Nanobody mutations against a PIN domain protein

The target was a PIN domain-containing protein from Acidobacteriota, possibly a single domain of it.

Target sequence: MRTLAFWDTSALVPLCVRQGATPRAIALHKIHDAAVWWAAPVEIASALARLVRMKQLDSSDWSKARKLAKRLADSWSVIQPSNALRAKATQLVERYDLRAADSFQLAAALEWCEDAPQGRVFLTTDRKLREAALLSGFDAKPL

Starting nanobody, numbered sequentially along its chain like the target: QVQLQESGGGLVQPGGSLRLSCAASGTDFILDTMGWYRQAPGKERELVASIDHFDDTEYAESVEGRFTISRDNVKNTLYLQMNSLKPEDTAMYYCRDEVDDSWGQGTQVTVSS

Folding the sequences together gives this model.
């Protein structure tokens, strides 16, 4: 049986666009179903648009990446926003000096595991977010 | 576990065309590299074409320019368009999921005048 893991947006993008982390992300996706933050589709769209602006993704590959992201999303467990989650994200911003987007990711992961992160997998390519996830008690695997 | 079923083989004259299909079931292959292989009697199975999930393709030299691999992630189906067929293309054609190392049962392609 595949286990559920929390996937930060930076861990999802390599599934849709060829990047250095792509082989590892594919391997992890074979063994971990995805729990994701509610805003993940918007964050993926933002990351793809940035790659196009930086000339790292052409219009054809952009179209393919959007379709692939939409198809992958059919299987996601989406953590919904709430006032409690937002309050948690505010605390995490201050505790770990995170960007707001990263604090929402970690807050969503903590909501997903009901504040019991031990043995729960957290996936991100962001070093600072990974360290915060480790300190929060997650099994934060590198990508 | 992906289960693969090929179709579209048959008898065709030299210079003709066929389109092979490979329907996947059991799970989808959306992130998998997929390939078409062929085996003529008395020969080893050989790669004909492969396609990864970014749609990057690779072809055997003997078929390049004549064959086109493609995929439809909505229908979970892999295709091989075979044009300008030659007698040496006669073989059993197999679909493979390179990630799961899963094989279909094969579909026979026979090119003869």
């Amino acid at each position: 049986m595949r286990t559920l893991a929390f996937w930060d947006t930076s861990a999802l993008v390599p599934l849709c666009v060829r990047q250095g982390a792509t082989p590892r992300a594919i391997a992890l996706h074979k063994i971990h179903d995805a729990a994701v933050w509610w805003a993940a589709p918007v964050e993926i769209a933002s990351a793809l648009a940035r790659l196009v602006r930086m000339k790292q993704l052409d219009s054809s590959d952009w179209s393919k990446a959007r379709k692939l992201a939409k198809r992958l999303a059919d299987s996601w467990s989406v953590i919904q926003p709430s006032n409690a989650l937002r309050a948690k994200a505010t605390q995490l911003v201050e505790r770990y000096d995170l960007r707001a987007a990263d604090s929402f990711q970690l807050a969503a992961a903590l909501e997903w595991c009901e504040d019991a992160p031990q043995g729960r997998v957290f996936l991100t390519t962001d070093r600072k977010l990974r360290e915060a996830a480790l300190l929060s008690g997650f099994d934060a695997k590198p990508l | 576990q992906v289960q693969l079923q090929e179709s579209g083989g048959g008898l065709v004259q030299p210079g003709g065309s066929l389109r092979l299909s490979c329907a996947a079931s059991g799970t989808d292959f959306i992130l998998d590299t997929m390939g078409w292989y062929r085996q003529a009697p008395g020969k080893e199975r050989e790669l004909v074409a492969s396609i990864d999930h970014f749609d990057d393709t690779e072809y055997a030299e003997s078929v390049e320019g004549r064959f086109t691999i493609s995929r439809d992630n909505v229908k979970n189906t892999l295709y091989l368009q075979m044009n300008s067929l030659k007698p040496e293309d006669t073989a059993m054609y197999y679909c493979r999921d390179e990630v799961d190392d899963s094989w279909g049962q094969g579909t026979q392609v026979t090119v003869s005048s």

All structures and outcomes here were computed by prediction, and no binding was measured.

1. The first mutant combined D28E in CDR1 with F54P in CDR2, and scored far below the starting design. Binder Asp28 had made no steady contact, but Phe54 had rested against target Cys16, Val17, Arg18 and Thr22. The mutant could not be placed reliably on the target. Proline offers little of that broad surface and constrains the backbone, which may have contributed.

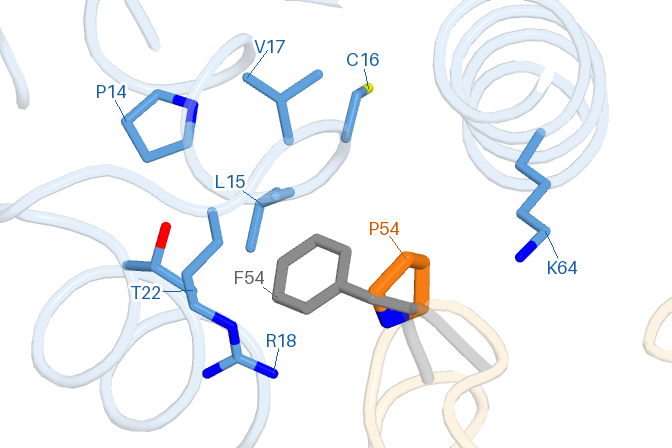
F54P beside target Val17, Arg18 and Thr22, with the old side chain gray, the new one orange and target residues blue. Dashes in these pictures mark polar contacts in a single prediction; the text counts only contacts that most of the models share.

2. D28I and I30T, both in CDR1, were predicted to destabilize the complex greatly. Binder Ile30 had lain against Leu68, Arg71 and Leu72 on a target helix. A smaller, polar threonine would plausibly suit those leucines less well, but no dependable binding geometry emerged to check this.

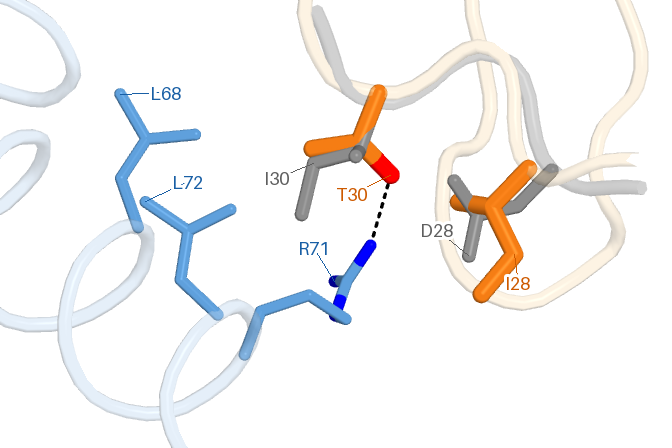
I30T and D28I with target Leu68, Arg71 and Leu72.

3. The CDR2 pair H53L and F54Q underperformed in silico. Binder His53 had hydrogen-bonded to the backbone of target Leu15 and touched Ile26. Leucine's side chain cannot form that bond, and glutamine replaced the neighboring ring with a polar group. The mutant's position on the target was uncertain.

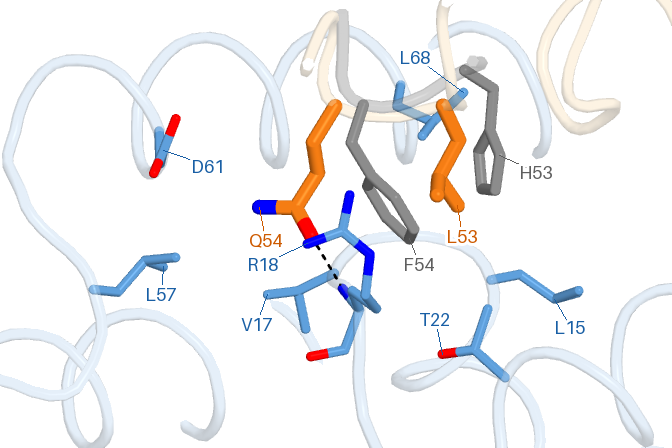
F54Q and H53L with target Leu15, Val17, Arg18 and Thr22.

4. L31F in CDR1, together with F54L, was expected to reduce affinity. Binder Leu31 had nestled among target Leu15, His29 and Leu72, where a ring may have been too bulky. Again the model settled on no clear arrangement, so this remained an inference.

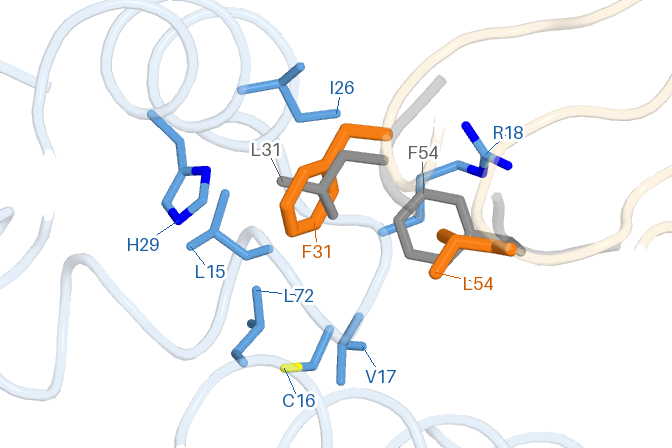
F54L and L31F with target Leu15, Val17, His29 and Leu72.

5. With D52K in CDR2 and V99L in CDR3, the mutant scored below the starting design. Binder Asp52 had formed a salt bridge with target Arg18, and Val99 had leaned on target Lys30. Lysine in place of aspartate would probably repel the arginine, though the complex was too uncertain to show it.

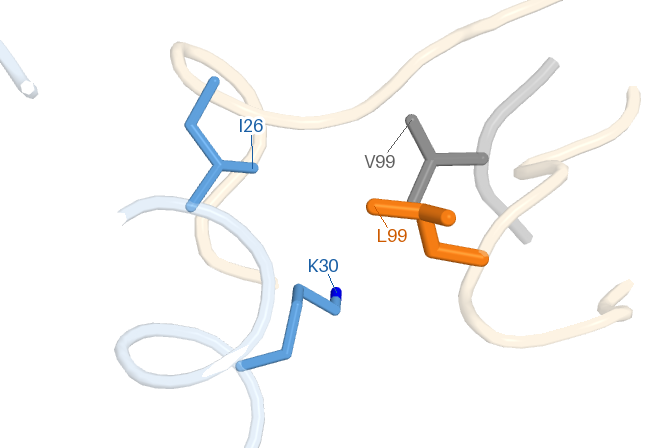
V99L with target Ile26 and Lys30.

6. D55E in CDR2 and V99Y outperformed the starting design in silico, and both were carried forward in the new running best. Binder Glu55 only grazed target Lys64, which Asp55 had rested against, while Tyr99 kept the contact with target Lys30. An aromatic ring can cover more of a lysine's hydrocarbon stem than valine can, a possible reason for the gain, although neither mutation was tested alone.

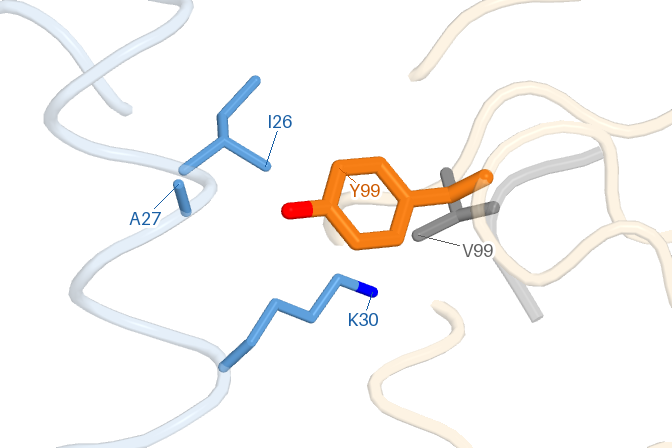
V99Y with target Ile26, Ala27 and Lys30.

7. Next came D28T and L31S, predicted to destabilize the complex. In the running best, binder Asp28 now hydrogen-bonded to target His29 and touched Lys30; Thr28 bonded to target Arg2 instead. Ser31 hydrogen-bonded to target His29 but gave up leucine's nonpolar contacts with Leu15 and Leu72. New contacts from CDR2 to target Leu68 and Lys64 apparently did not compensate.

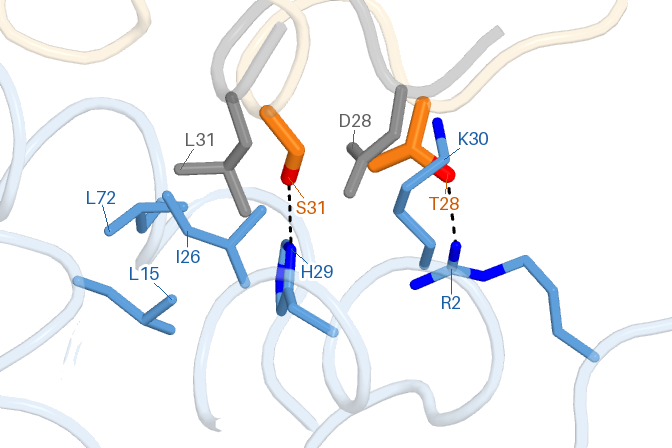
L31S and D28T with target Arg2, Leu15, His29 and Lys30.

8. I30M with H53I scored level with the running best and was not kept. Binder Met30 met the same target residues as isoleucine: Leu68, Arg71 and Leu72. Ile53 still touched target Ile26 but lost the bond to the Leu15 backbone, while binder Phe54 reached target Leu68. That hydrogen bond thus looked dispensable, or at least replaceable.

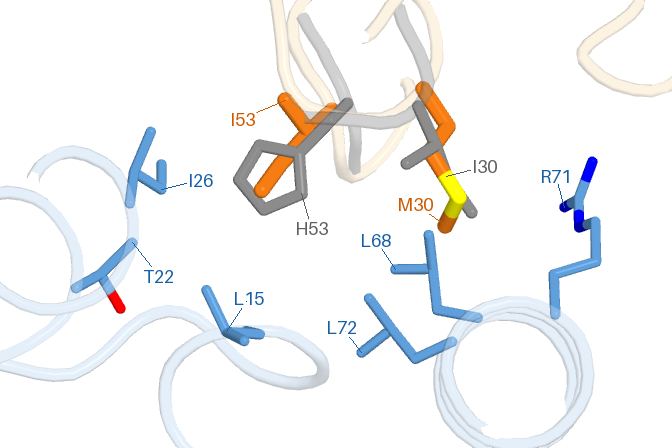
I30M and H53I with target Ile26, Leu68, Arg71 and Leu72.

9. T27F and D28L, neighbors in CDR1, were expected to reduce affinity. Binder position 27 had no lasting contact before or after. Leu28 lost aspartate's contacts with target His29 and Lys30 and made none of its own, suggesting that a nonpolar side chain had little to offer this basic surface.

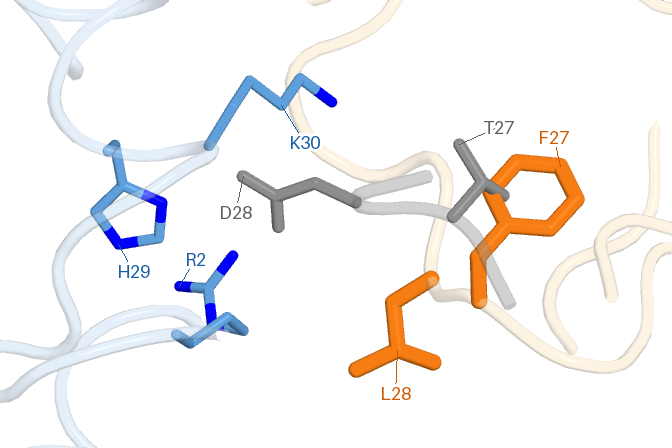
D28L and T27F with target Arg2, His29 and Lys30.

10. L31V and F54V were predicted to stabilize the complex, and this mutant became the running best. Binder Val31 left target Leu15 and Leu72 to sit against Ile26, His29 and Lys30, while Val54 retained only target Val17. Binder Glu55 settled against target Lys64, His53 lost its backbone hydrogen bond, and Asp56 approached the like-charged target Asp61. The contacts did not readily explain the gain, though the shorter residue 31 may have let CDR1 seat better.

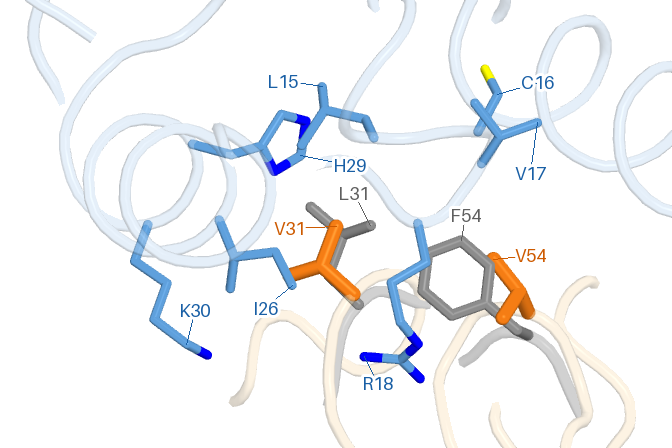
F54V and L31V with target Val17, Ile26, His29 and Lys30.

11. A mutant carrying T27F and Y99F underperformed in silico. Binder Tyr99 had by now spanned target Ile26 and Lys30, whereas Phe99 touched only Lys30. The hydroxyl may have extended the ring's reach, but Phe27 could also have mattered, despite making no steady contact.

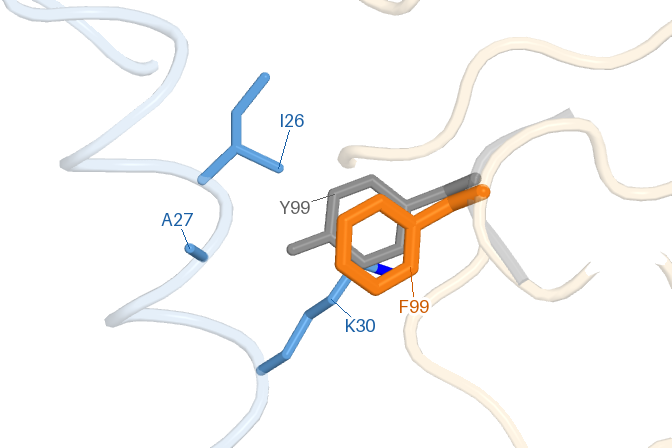
Y99F with target Ile26, Ala27 and Lys30.

12. V31L and Y99T scored below the running best. Binder Leu31 regained target Leu15 and Leu72 but lost Lys30, which the small Thr99 merely brushed. Binder Asp28 also lost a salt bridge it had acquired with target Arg2, and framework Asn73 lost a backbone hydrogen bond to target Arg71. These losses suggested a shift in how the nanobody sat.

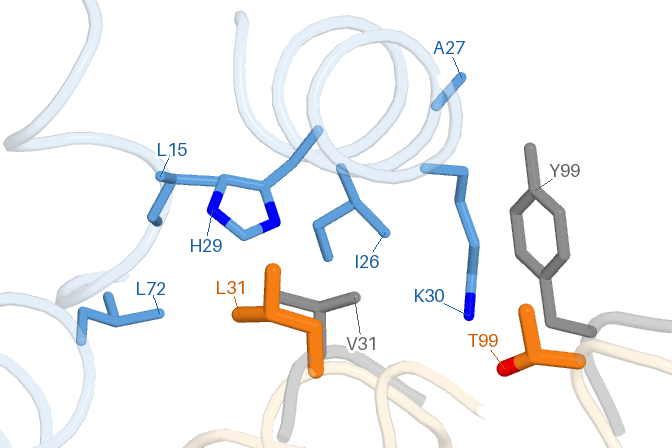
V31L and Y99T with target Leu15, Ile26, Lys30 and Leu72.

13. D28Y paired with Y99L was expected to reduce affinity sharply. Binder Asp28 had engaged target Arg2, His29 and Lys30, and Tyr99 had covered target Ile26 and Lys30. No trustworthy complex was obtained, perhaps because removing both the charge and the CDR3 ring disturbed one patch from two sides.

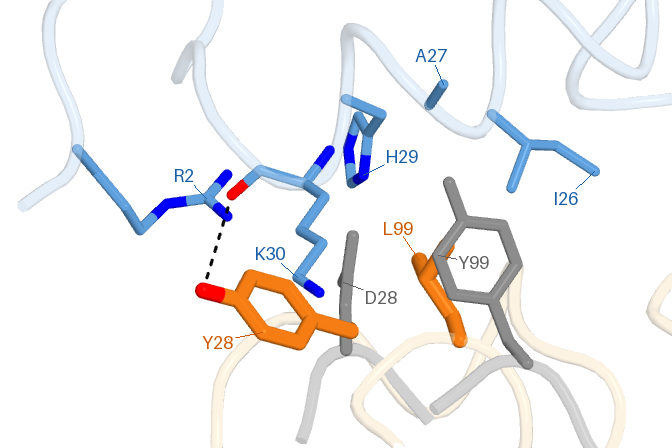
D28Y and Y99L with target Arg2, Ile26, His29 and Lys30.

14. T27V and V54Y were predicted to destabilize the complex. Binder Val27 stayed clear of the target, but Tyr54 covered the target loop region from Cys16 to Arg18 and hydrogen-bonded to the backbone of Val17 and Arg18. Binder His53 recovered its bond to target Leu15, and Asp56 replaced Glu55 as the partner of target Lys64. These richer contacts left the decline unexplained.

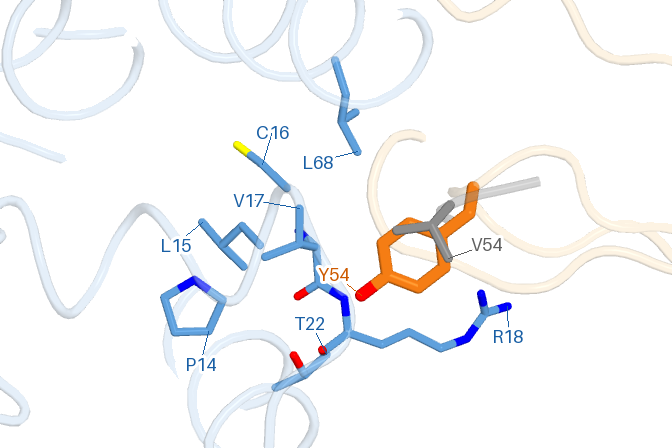
V54Y with target Cys16, Val17 and Arg18.

15. The combination of D28M and V31I scored far below the running best. Methionine removed the binder's salt bridge to target Arg2, and isoleucine added bulk where Val31 had fitted against target Ile26, His29 and Lys30. Either could have hurt, and the binding geometry was too doubtful to separate them.

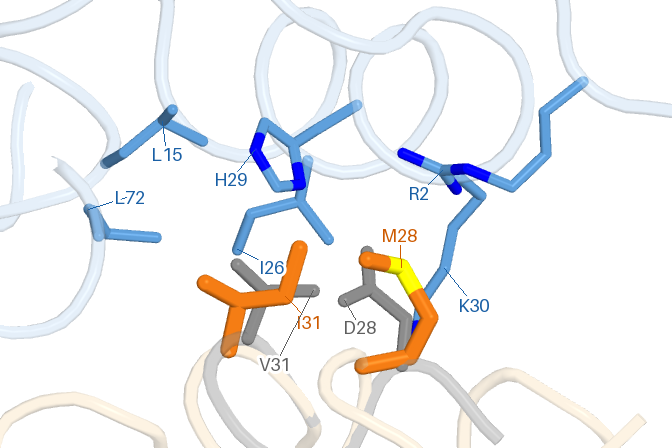
V31I and D28M with target Arg2, Ile26, His29 and Lys30.

16. H53S and V54F were expected to enhance affinity, and both entered the running best. Binder His53 had rested on target Ile26, while serine only skimmed Ile26 and Leu68. The restored Phe54 spread across target Leu15, Cys16, Val17, Arg18, Thr22 and Leu68, where valine had reached only Val17. A smaller neighbor plausibly gave the ring room to settle more fully than at the start.

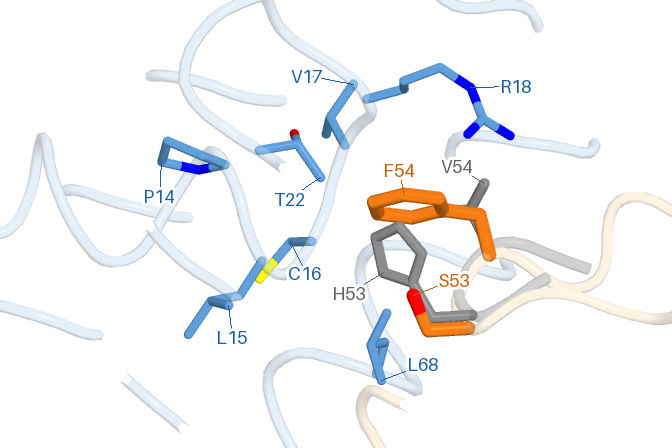
V54F and H53S with target Leu15, Val17, Arg18, Thr22 and Leu68.

17. V31L and T33S, both in CDR1, underperformed in silico. Binder position 33 made no steady contact in either form. Leu31 added target Leu15 and Leu72 to valine's Ile26 and His29, but binder Phe54 lost Leu15. The longer side chain may have competed with the ring for that spot.

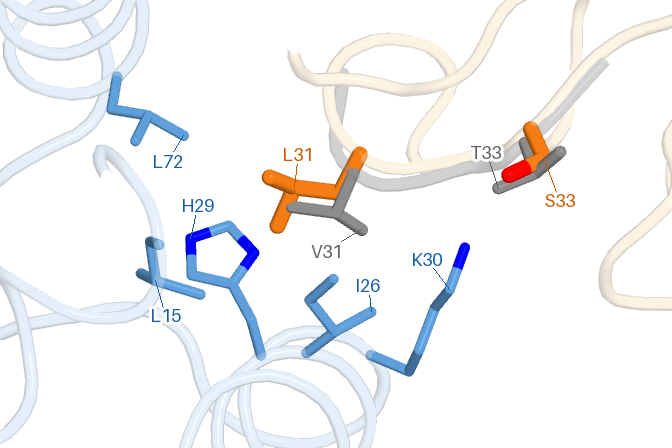
V31L and T33S with target Leu15, Ile26, His29 and Leu72.

The best design overall was mutant 16, which carried L31V, H53S, D55E and V99Y, with position 54 back at its original phenylalanine. It scored far above the starting design, and its interface was predicted with confidence.

Final sequence: QVQLQESGGGLVQPGGSLRLSCAASGTDFIVDTMGWYRQAPGKERELVASIDSFEDTEYAESVEGRFTISRDNVKNTLYLQMNSLKPEDTAMYYCRDEYDDSWGQGTQVTVSS

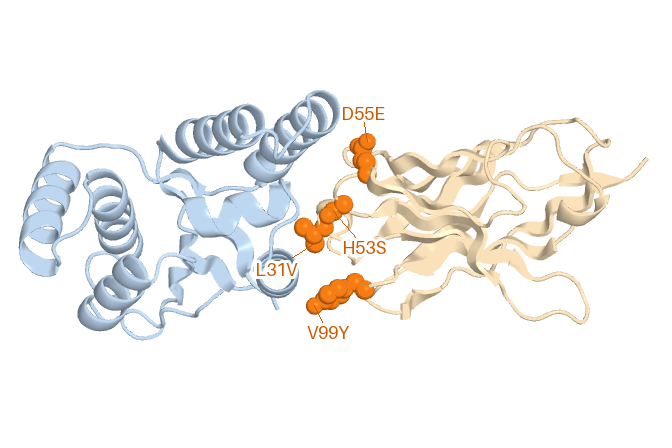
The final complex, with the target pale blue, the binder pale orange and side chains that differ from the start as orange spheres.

For this target, the predictions favored acidic side chains facing its basic residues. Binder Asp28 paired with target Arg2, Asp32 with Lys30, and both Asp52 and Asp56 with Arg18, while Glu55 lay against Lys64. Binder Asp56 remained near target Asp61, a possible unresolved repulsion.

The favored nonpolar contacts came from binder Ile30 on target Leu68, Arg71 and Leu72, with methionine apparently tolerated and framework Val74 also touching Arg71. A compact Val31 suited target Ile26 and His29, and Tyr99 suited target Lys30. Binder Phe54, beside a small Ser53, covered target Leu15 through Arg18 as well as Thr22 and Leu68.

The predictions argued against replacing binder Asp28, since every mutant that did so fared worse, even with glutamate. They also disfavored lysine at 52, larger or polar residues at 31, and giving up tyrosine at 99. Because mutations always came in pairs, each preference was an inference, and extra contacts alone did not ensure better predicted binding.